Researcher: The target is a DUF433 domain-containing protein from a Dehalococcoidia bacterium, possibly just one domain of it. Its sequence is: MEKIVEDFIEIGPDGTAYLRGTDIAVADIIFVYNNSGGSFAAIARHFPELSEEQVDAAFLYFEENTAQVYRDLSNRY

Our 86-residue minibinder starts as: QLTKEEKEEIEEEIEYLEEMLKNNPGTKDILADAGDDFDTTKAELKRLLKEAKEVGDKEEADAVRRMLFMVRLQKKLMKLEKKLAQ

Predicted starting complex, target first:
Amino acid sequence: MEKIVEDFIEIGPDGTAYLRGTDIAVADIIFVYNNSGGSFAAIARHFPELSEEQVDAAFLYFEENTAQVYRDLSNRY
Amino acid sequence: QLTKEEKEEIEEEIEYLEEMLKNNPGTKDILADAGDDFDTTKAELKRLLKEAKEVGDKEEADAVRRMLFMVRLQKKLMKLEKKLAQ
């Protein structure tokens, strides 16, 4: 589980958690999820370039790093 | 025994987990049914997710992902609450 998260997530210079190789933060995914009433379909529509695995990794990262992702949300939104 | 600092960190994390769970009220039935047998519930949801993906039922797969996410958060919340109670 943690090994899969490390393969998909990187911490940027600003301390924000990003999907590796993108400018999409874990916080961006959580924001769309929260504002859609908990819809993975909304995430797929908003970020059609992301694989299921990338989205799954973002949620696993949130589980392990809840406080950090909430700080990222506050900084971005 | 927890230090004061460890207690404050756990309390902060609990607040964030509770906020996430509150924002997903449509999963209350699965959380109520799970009780504190999260490992059995997680295994069943992982099986249902695998089955939905095998048949290409994306809508069902997404519903199961949401349920699995909520069960994992509830398990973590209960672990942290038990830690504070010791």
């Amino acid at each position: 589980m943690e090994k899969i998260v490390e393969d998909f997530i990187e911490i940027g210079p600003d301390g924000t958690a990003y999907l590796r190789g993108t400018d999409i933060a874990v916080a961006d995914i959580i924001f769309v999820y929260n504002n859609s009433g908990g819809s993975f379909a909304a995430i797929a529509r908003h970020f059609p370039e992301l694989s299921e695995e990338q989205v799954d990794a973002a949620f696993l990262y949130f589980e392990e790093n809840t406080a950090q992702v909430y700080r990222d949300l506050s900084n971005r939104y | 025994q927890l230090t004061k600092e460890e207690k404050e960190e756990i309390e902060e994390e609990i607040e964030y987990l509770e906020e996430m769970l509150k924002n997903n009220p449509g999963t209350k039935d699965i959380l109520a049914d799970a009780g504190d047998d999260f490992d059995t519930t997680k295994a069943e949801l992982k099986r249902l997710l695998k089955e939905a993906k095998e048949v290409g039922d994306k809508e069902e797969a997404d519903a199961v992902r949401r349920m699995l996410f909520m069960v994992r958060l509830q398990k973590k919340l209960m672990k942290l609450e038990k830690k504070l109670a010791q």

Where is the site?

Modeller: It is mostly helical, with target aromatics Y33, F40, F59, F62 and Y70 and acids E52, D56 and E63, facing binder helices 1 and 4. All structures and binding effects here are predictions, not measurements.

Researcher: Binder K53, in helix 3, only grazes target E52. What is the expected outcome of K53R?

Modeller: Likely comparable to the parent sequence, our best design so far, so it is dropped. Arginine forms salt bridges with target E52 and D56, but binder D62 ends up near E52, and that repulsion may offset them.

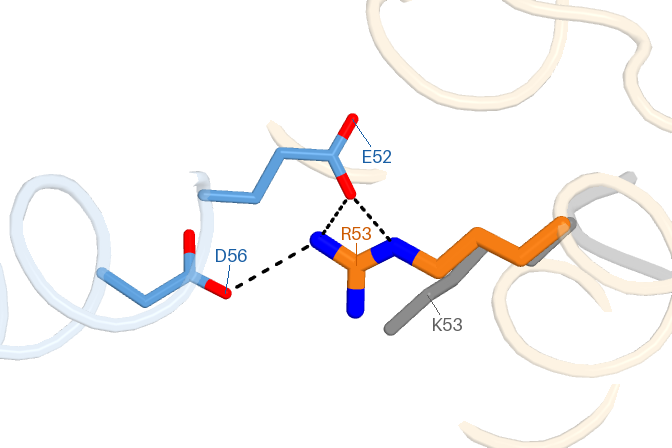
K53R beside target E52 and D56, with the old side chain gray, the new one orange and target residues blue. The close-ups each come from a single predicted structure, whose polar contacts are dashed; the text follows the consensus of the predictions, so the two can differ.

Researcher: Binder E19, in helix 1, brushes target Y70. In helix 4, F69 rests against target Y33, F59 and F62, and L73 against F62. Is the E19P, F69L, L73K variant predicted to bind worse?

Modeller: Yes, far worse, with no reliable docked arrangement. Proline can disrupt a helix, leucine fills less of the aromatic patch, and lysine brings charge to it. Any could be responsible.

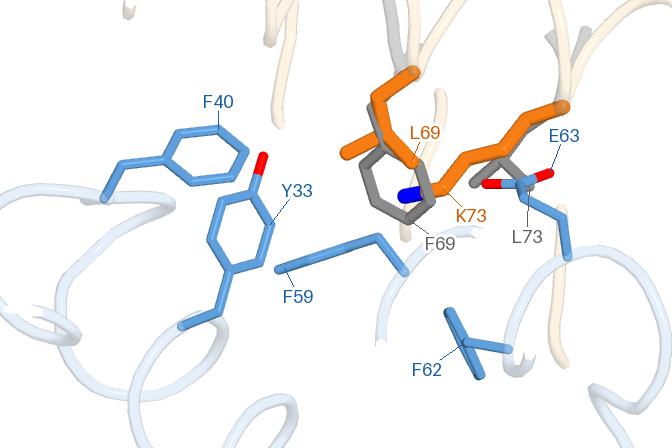
F69L and L73K with target Y33, F40, F59, F62 and E63.

Researcher: Binder N24, in a loop, lies against target Y33 and hydrogen-bonds to it. Would N24T be a step backward?

Modeller: No, predicted binding stands still. Threonine hardly reaches Y33, but binder E13 gains a hydrogen bond to target T66 and M20 meets target I30, perhaps compensating.

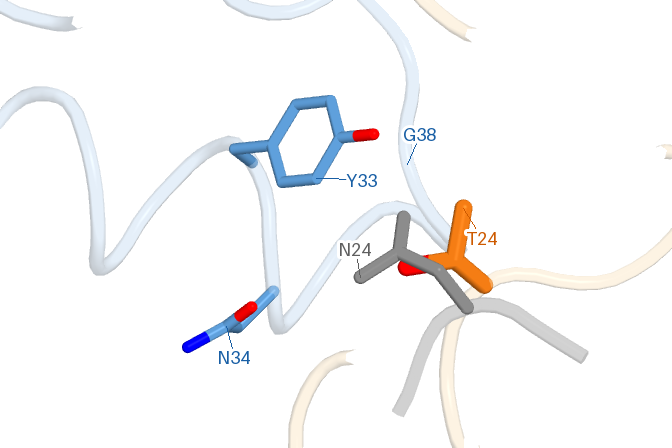
N24T near target Y33, N34 and G38.

Researcher: Binder Y16, in helix 1, covers target A67 and Y70. What do you expect from Y16H?

Modeller: Binding is likely comparable. Histidine stays against Y70 and adds a backbone hydrogen bond with it, so a smaller ring seems adequate.

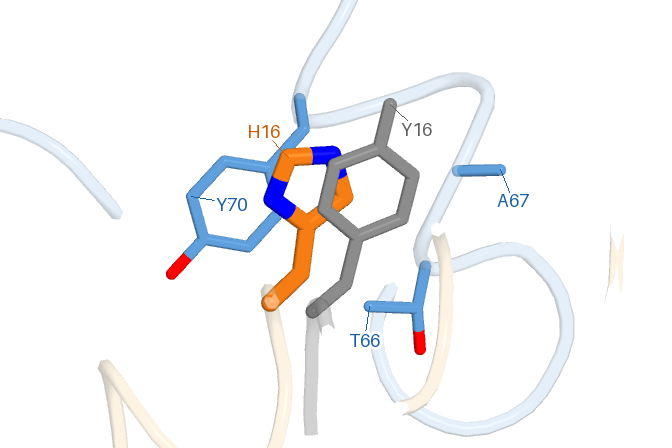
Y16H with target T66, A67 and Y70.

Researcher: Back to binder N24 and its hydrogen bond to target Y33. Is N24D going to bind worse?

Modeller: No, about equally in the prediction. Aspartate keeps only a faint contact with Y33, while binder M70 moves against that ring. The hydrogen bond appears dispensable, and the parent sequence is still the starting design.

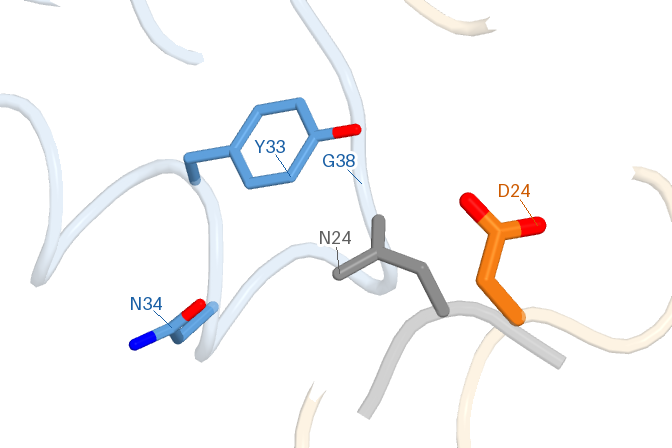
N24D near target Y33, N34 and G38.

Researcher: Binder R65, in helix 4, touches target F40 and forms salt bridges with E52 and D56. Would R65S set us back?

Modeller: No, it is a predicted step forward and joins the parent sequence. Serine keeps the F40 contact without the salt bridges. Binder D62 gains a hydrogen bond to the target backbone at F40, and binder E13 bonds to it at T66 and A67. Removing bulk may let the helices seat better.

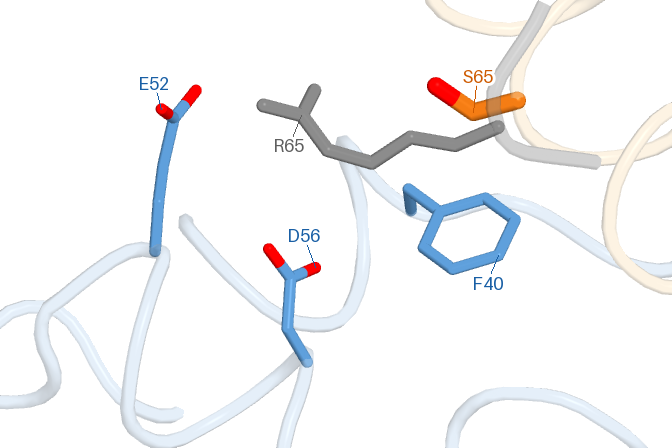
R65S with target F40, E52 and D56.

Researcher: Binder L17, in helix 1, contacts target T66, N24 bonds to target Y33, and R66, in helix 4, bonds to the target backbone at G38. What is the forecast for L17Y, N24K and R66A together?

Modeller: Likely severely impaired, with no dependable binding geometry. Tyrosine may crowd T66, and alanine cannot make arginine's side-chain hydrogen bond, but the three effects cannot be separated.

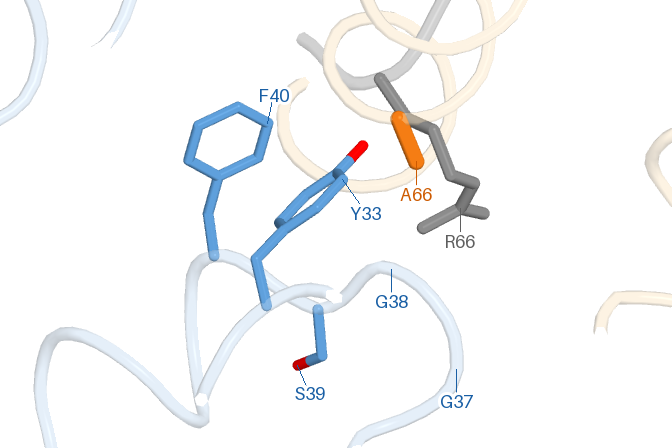
R66A beside target Y33 and the G37 to F40 stretch.

Researcher: Binder E12, in helix 1, skims target A67 and R71. Is E12N expected to bind worse?

Modeller: Yes, worse. Asparagine finds no lasting partner, binder E13 loses its bond to target T66, and binder E19 and L73 slip off target Y70 and E63. Glutamate's attraction to R71 may help position the helix.

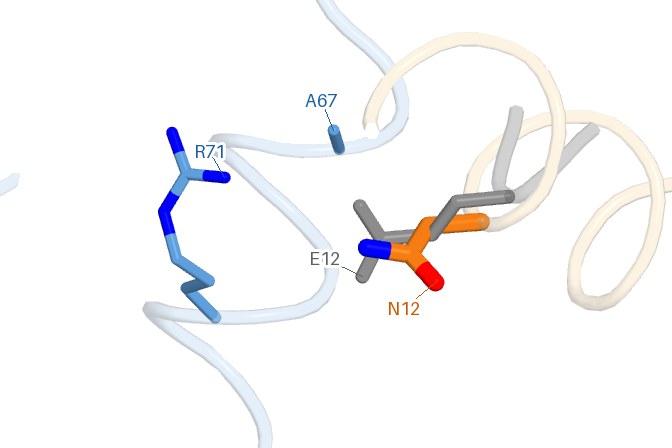
E12N near target A67 and R71.

Researcher: Binder D62, in helix 4, touches target F40 and hydrogen-bonds to the backbone of F40 and A41. Would D62E be a step backward?

Modeller: Yes, predicted binding worsens greatly. Glutamate still bonds to F40 and picks up target S39, but loses A41. Binder E13 also loses its backbone bonds, and E19 leaves target Y70. One extra methylene seems enough to displace the binder.

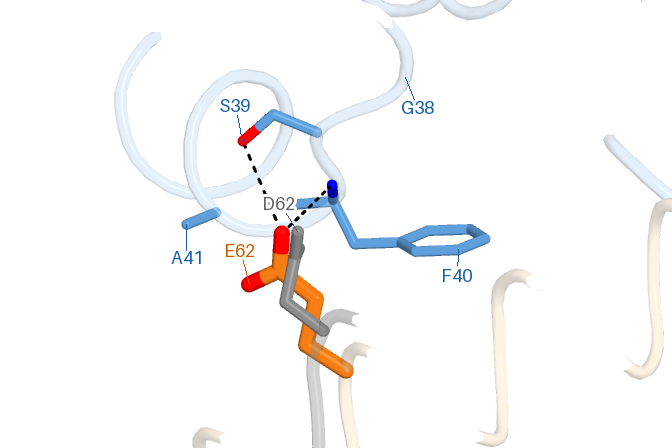
D62E with target G38, S39, F40 and A41.

Researcher: In this parent sequence, binder K53 has a salt bridge to target E52. What do you expect from K53R now?

Modeller: Likely comparable again, so it is not kept. Arginine reaches both E52 and D56, but binder E13, E19 and L73 lose contacts, possibly cancelling the gain.

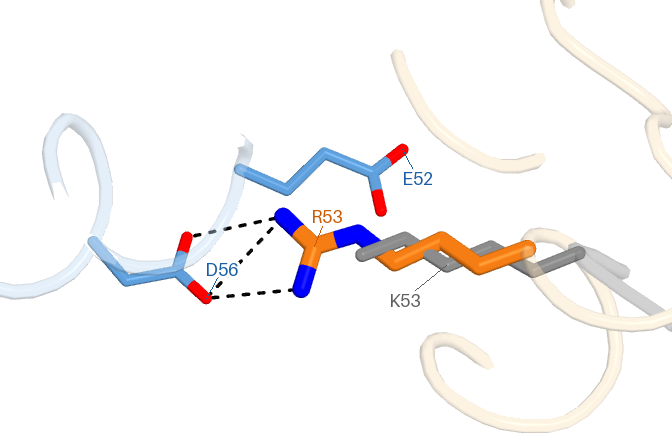
K53R with target E52 and D56, the old binder laid onto the new pose.

Researcher: In the binder, Y16 covers target A67 and Y70, N23 in helix 1 has no regular partner, and K53 pairs with target E52. Is the Y16N, N23I, K53M variant going to bind worse?

Modeller: Yes, far worse by prediction, and its placement is uncertain. It removes a ring and a positive charge while adding hydrophobic side chains, so no single swap can be blamed.

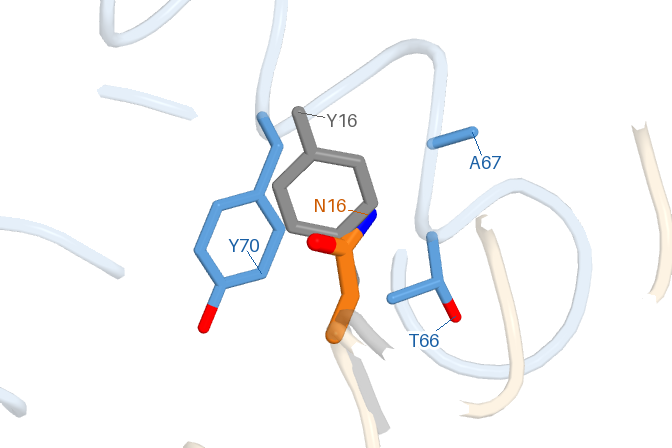
Y16N with target T66, A67 and Y70, the variant laid onto the earlier design's pose.

Researcher: Binder E19 now leans on target Y70. Would E19V lose ground?

Modeller: No, it is predicted to gain, and we carry it forward. Valine touches the same ring, so the contacts alone do not explain this. A nonpolar side chain may suit an aromatic surface better than a carboxylate, which prefers water.

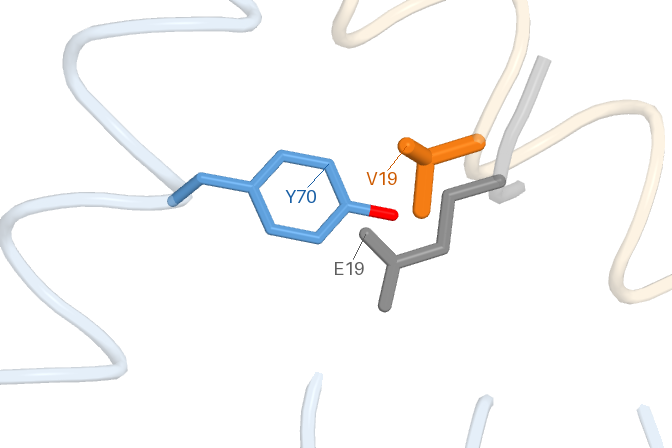
E19V beside target Y70.

Researcher: Binder E13, in helix 1, bonds to the backbone of target T66 and A67. Binder K53 pairs with target E52, and K76, in helix 4, with target E64. What is the expected outcome of E13N, K53R and K76R?

Modeller: Likely improved, and all three enter the parent sequence. N13 keeps the backbone bonds without a charge, R53 bridges to E52 and D56, and R76 holds E64 while lying along target E63. Binder M20, R66 and R72 gain contacts with target Y33, F40 and L60, respectively. K53R alone made no clear difference, so the other swaps or the combination may be responsible.

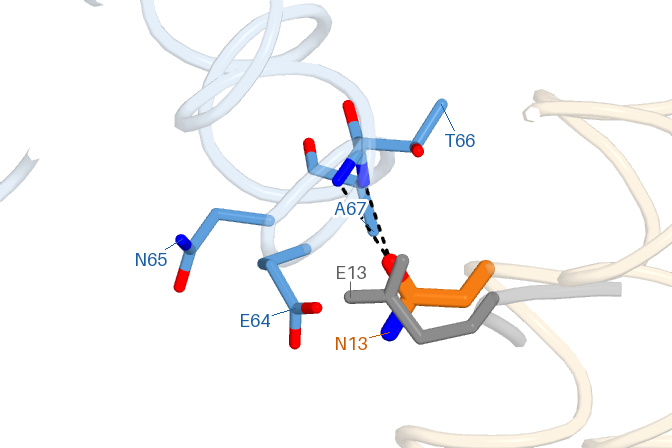
E13N beside target E64, N65, T66 and A67.

Researcher: Binder Y16 still covers target A67 and Y70. Is Y16A going to bind worse?

Modeller: No, it is modelled to bind about equally, and tyrosine stays. Alanine touches target T66 and Y70, though binder E12 leaves A67. A ring apparently is not required here.

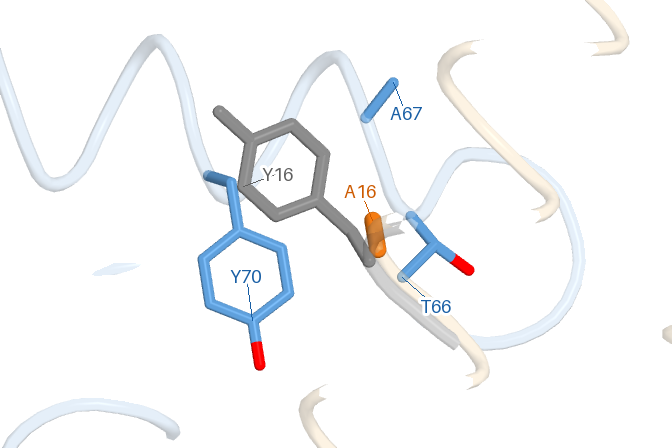
Y16A with target T66, A67 and Y70.

Researcher: Binder K46, in helix 3, has no persistent contact with the target. Would K46F be a step backward?

Modeller: Yes, a large predicted one, with no trustworthy placement on the target. The contacts do not explain it. A bulky hydrophobic ring might disturb the binder's own fold.

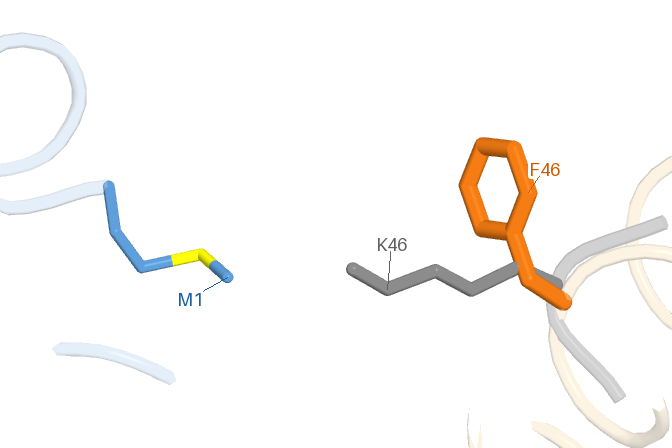
K46F with target M1, the variant laid onto the earlier design's pose.

Researcher: In binder helix 1, Y16 meets target A67 and Y70, V19 meets Y70, and M20 meets Y33 and F62. What do you expect from Y16H, V19E and M20F?

Modeller: Binding is likely impaired. H16 and F20 keep those partners, but E19 loses Y70, and binder N24, R66 and R72 pull away from target Y33, F40 and L60. Y16H was tolerated earlier, so undoing the valine swap is a plausible cause, although the stiffer phenylalanine may contribute.

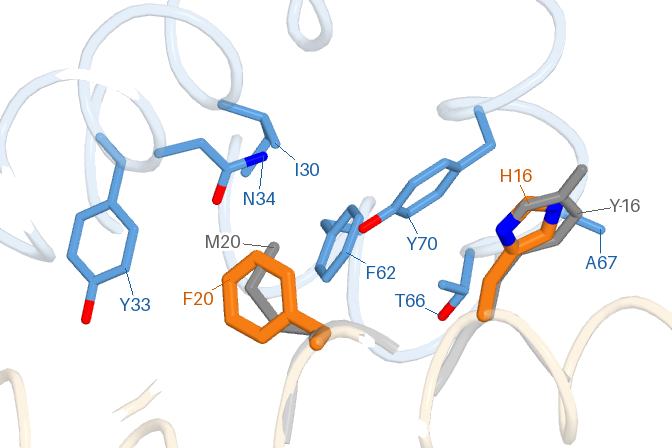
M20F and Y16H with target I30, Y33, N34, F62, T66, A67 and Y70.

Researcher: Which design comes out best overall?

Modeller: The one carrying E13N, E19V, K53R, R65S and K76R. It is predicted to bind far better than the start, with a confidently modelled interface. Its sequence is: QLTKEEKEEIEENIEYLEVMLKNNPGTKDILADAGDDFDTTKAELKRLLKEAREVGDKEEADAVSRMLFMVRLQKRLMKLEKKLAQ

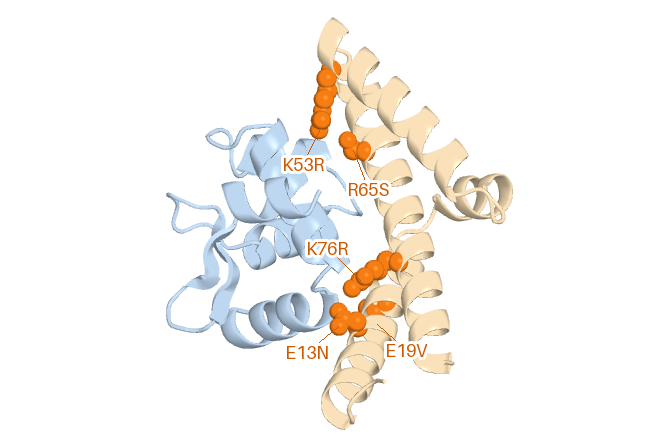
The final complex, with the target pale blue, the binder pale orange and side chains that differ from the start as orange spheres.

Researcher: What does this target want from a binder?

Modeller: The predictions favor hydrophobic binder residues M20, F69 and L73 over the target's Y33, F59 and F62 patch, though none was changed alone, and valine at 19 against target Y70. They favor a small side chain at binder 65, aspartate at 62 for the target's F40 and A41 backbone, and a hydrogen-bonding residue at 13 for its T66 and A67 backbone. Binder E12 suits target R71, while positive residues at 53 and 76 suit target E52, D56 and E64. Binder positions 16 and 24 tolerate some variety.

They argue against lengthening binder D62, replacing E12 with asparagine or putting phenylalanine at 46. Extra salt bridges alone do not bring better predicted binding, and how well both helices seat seems to matter more.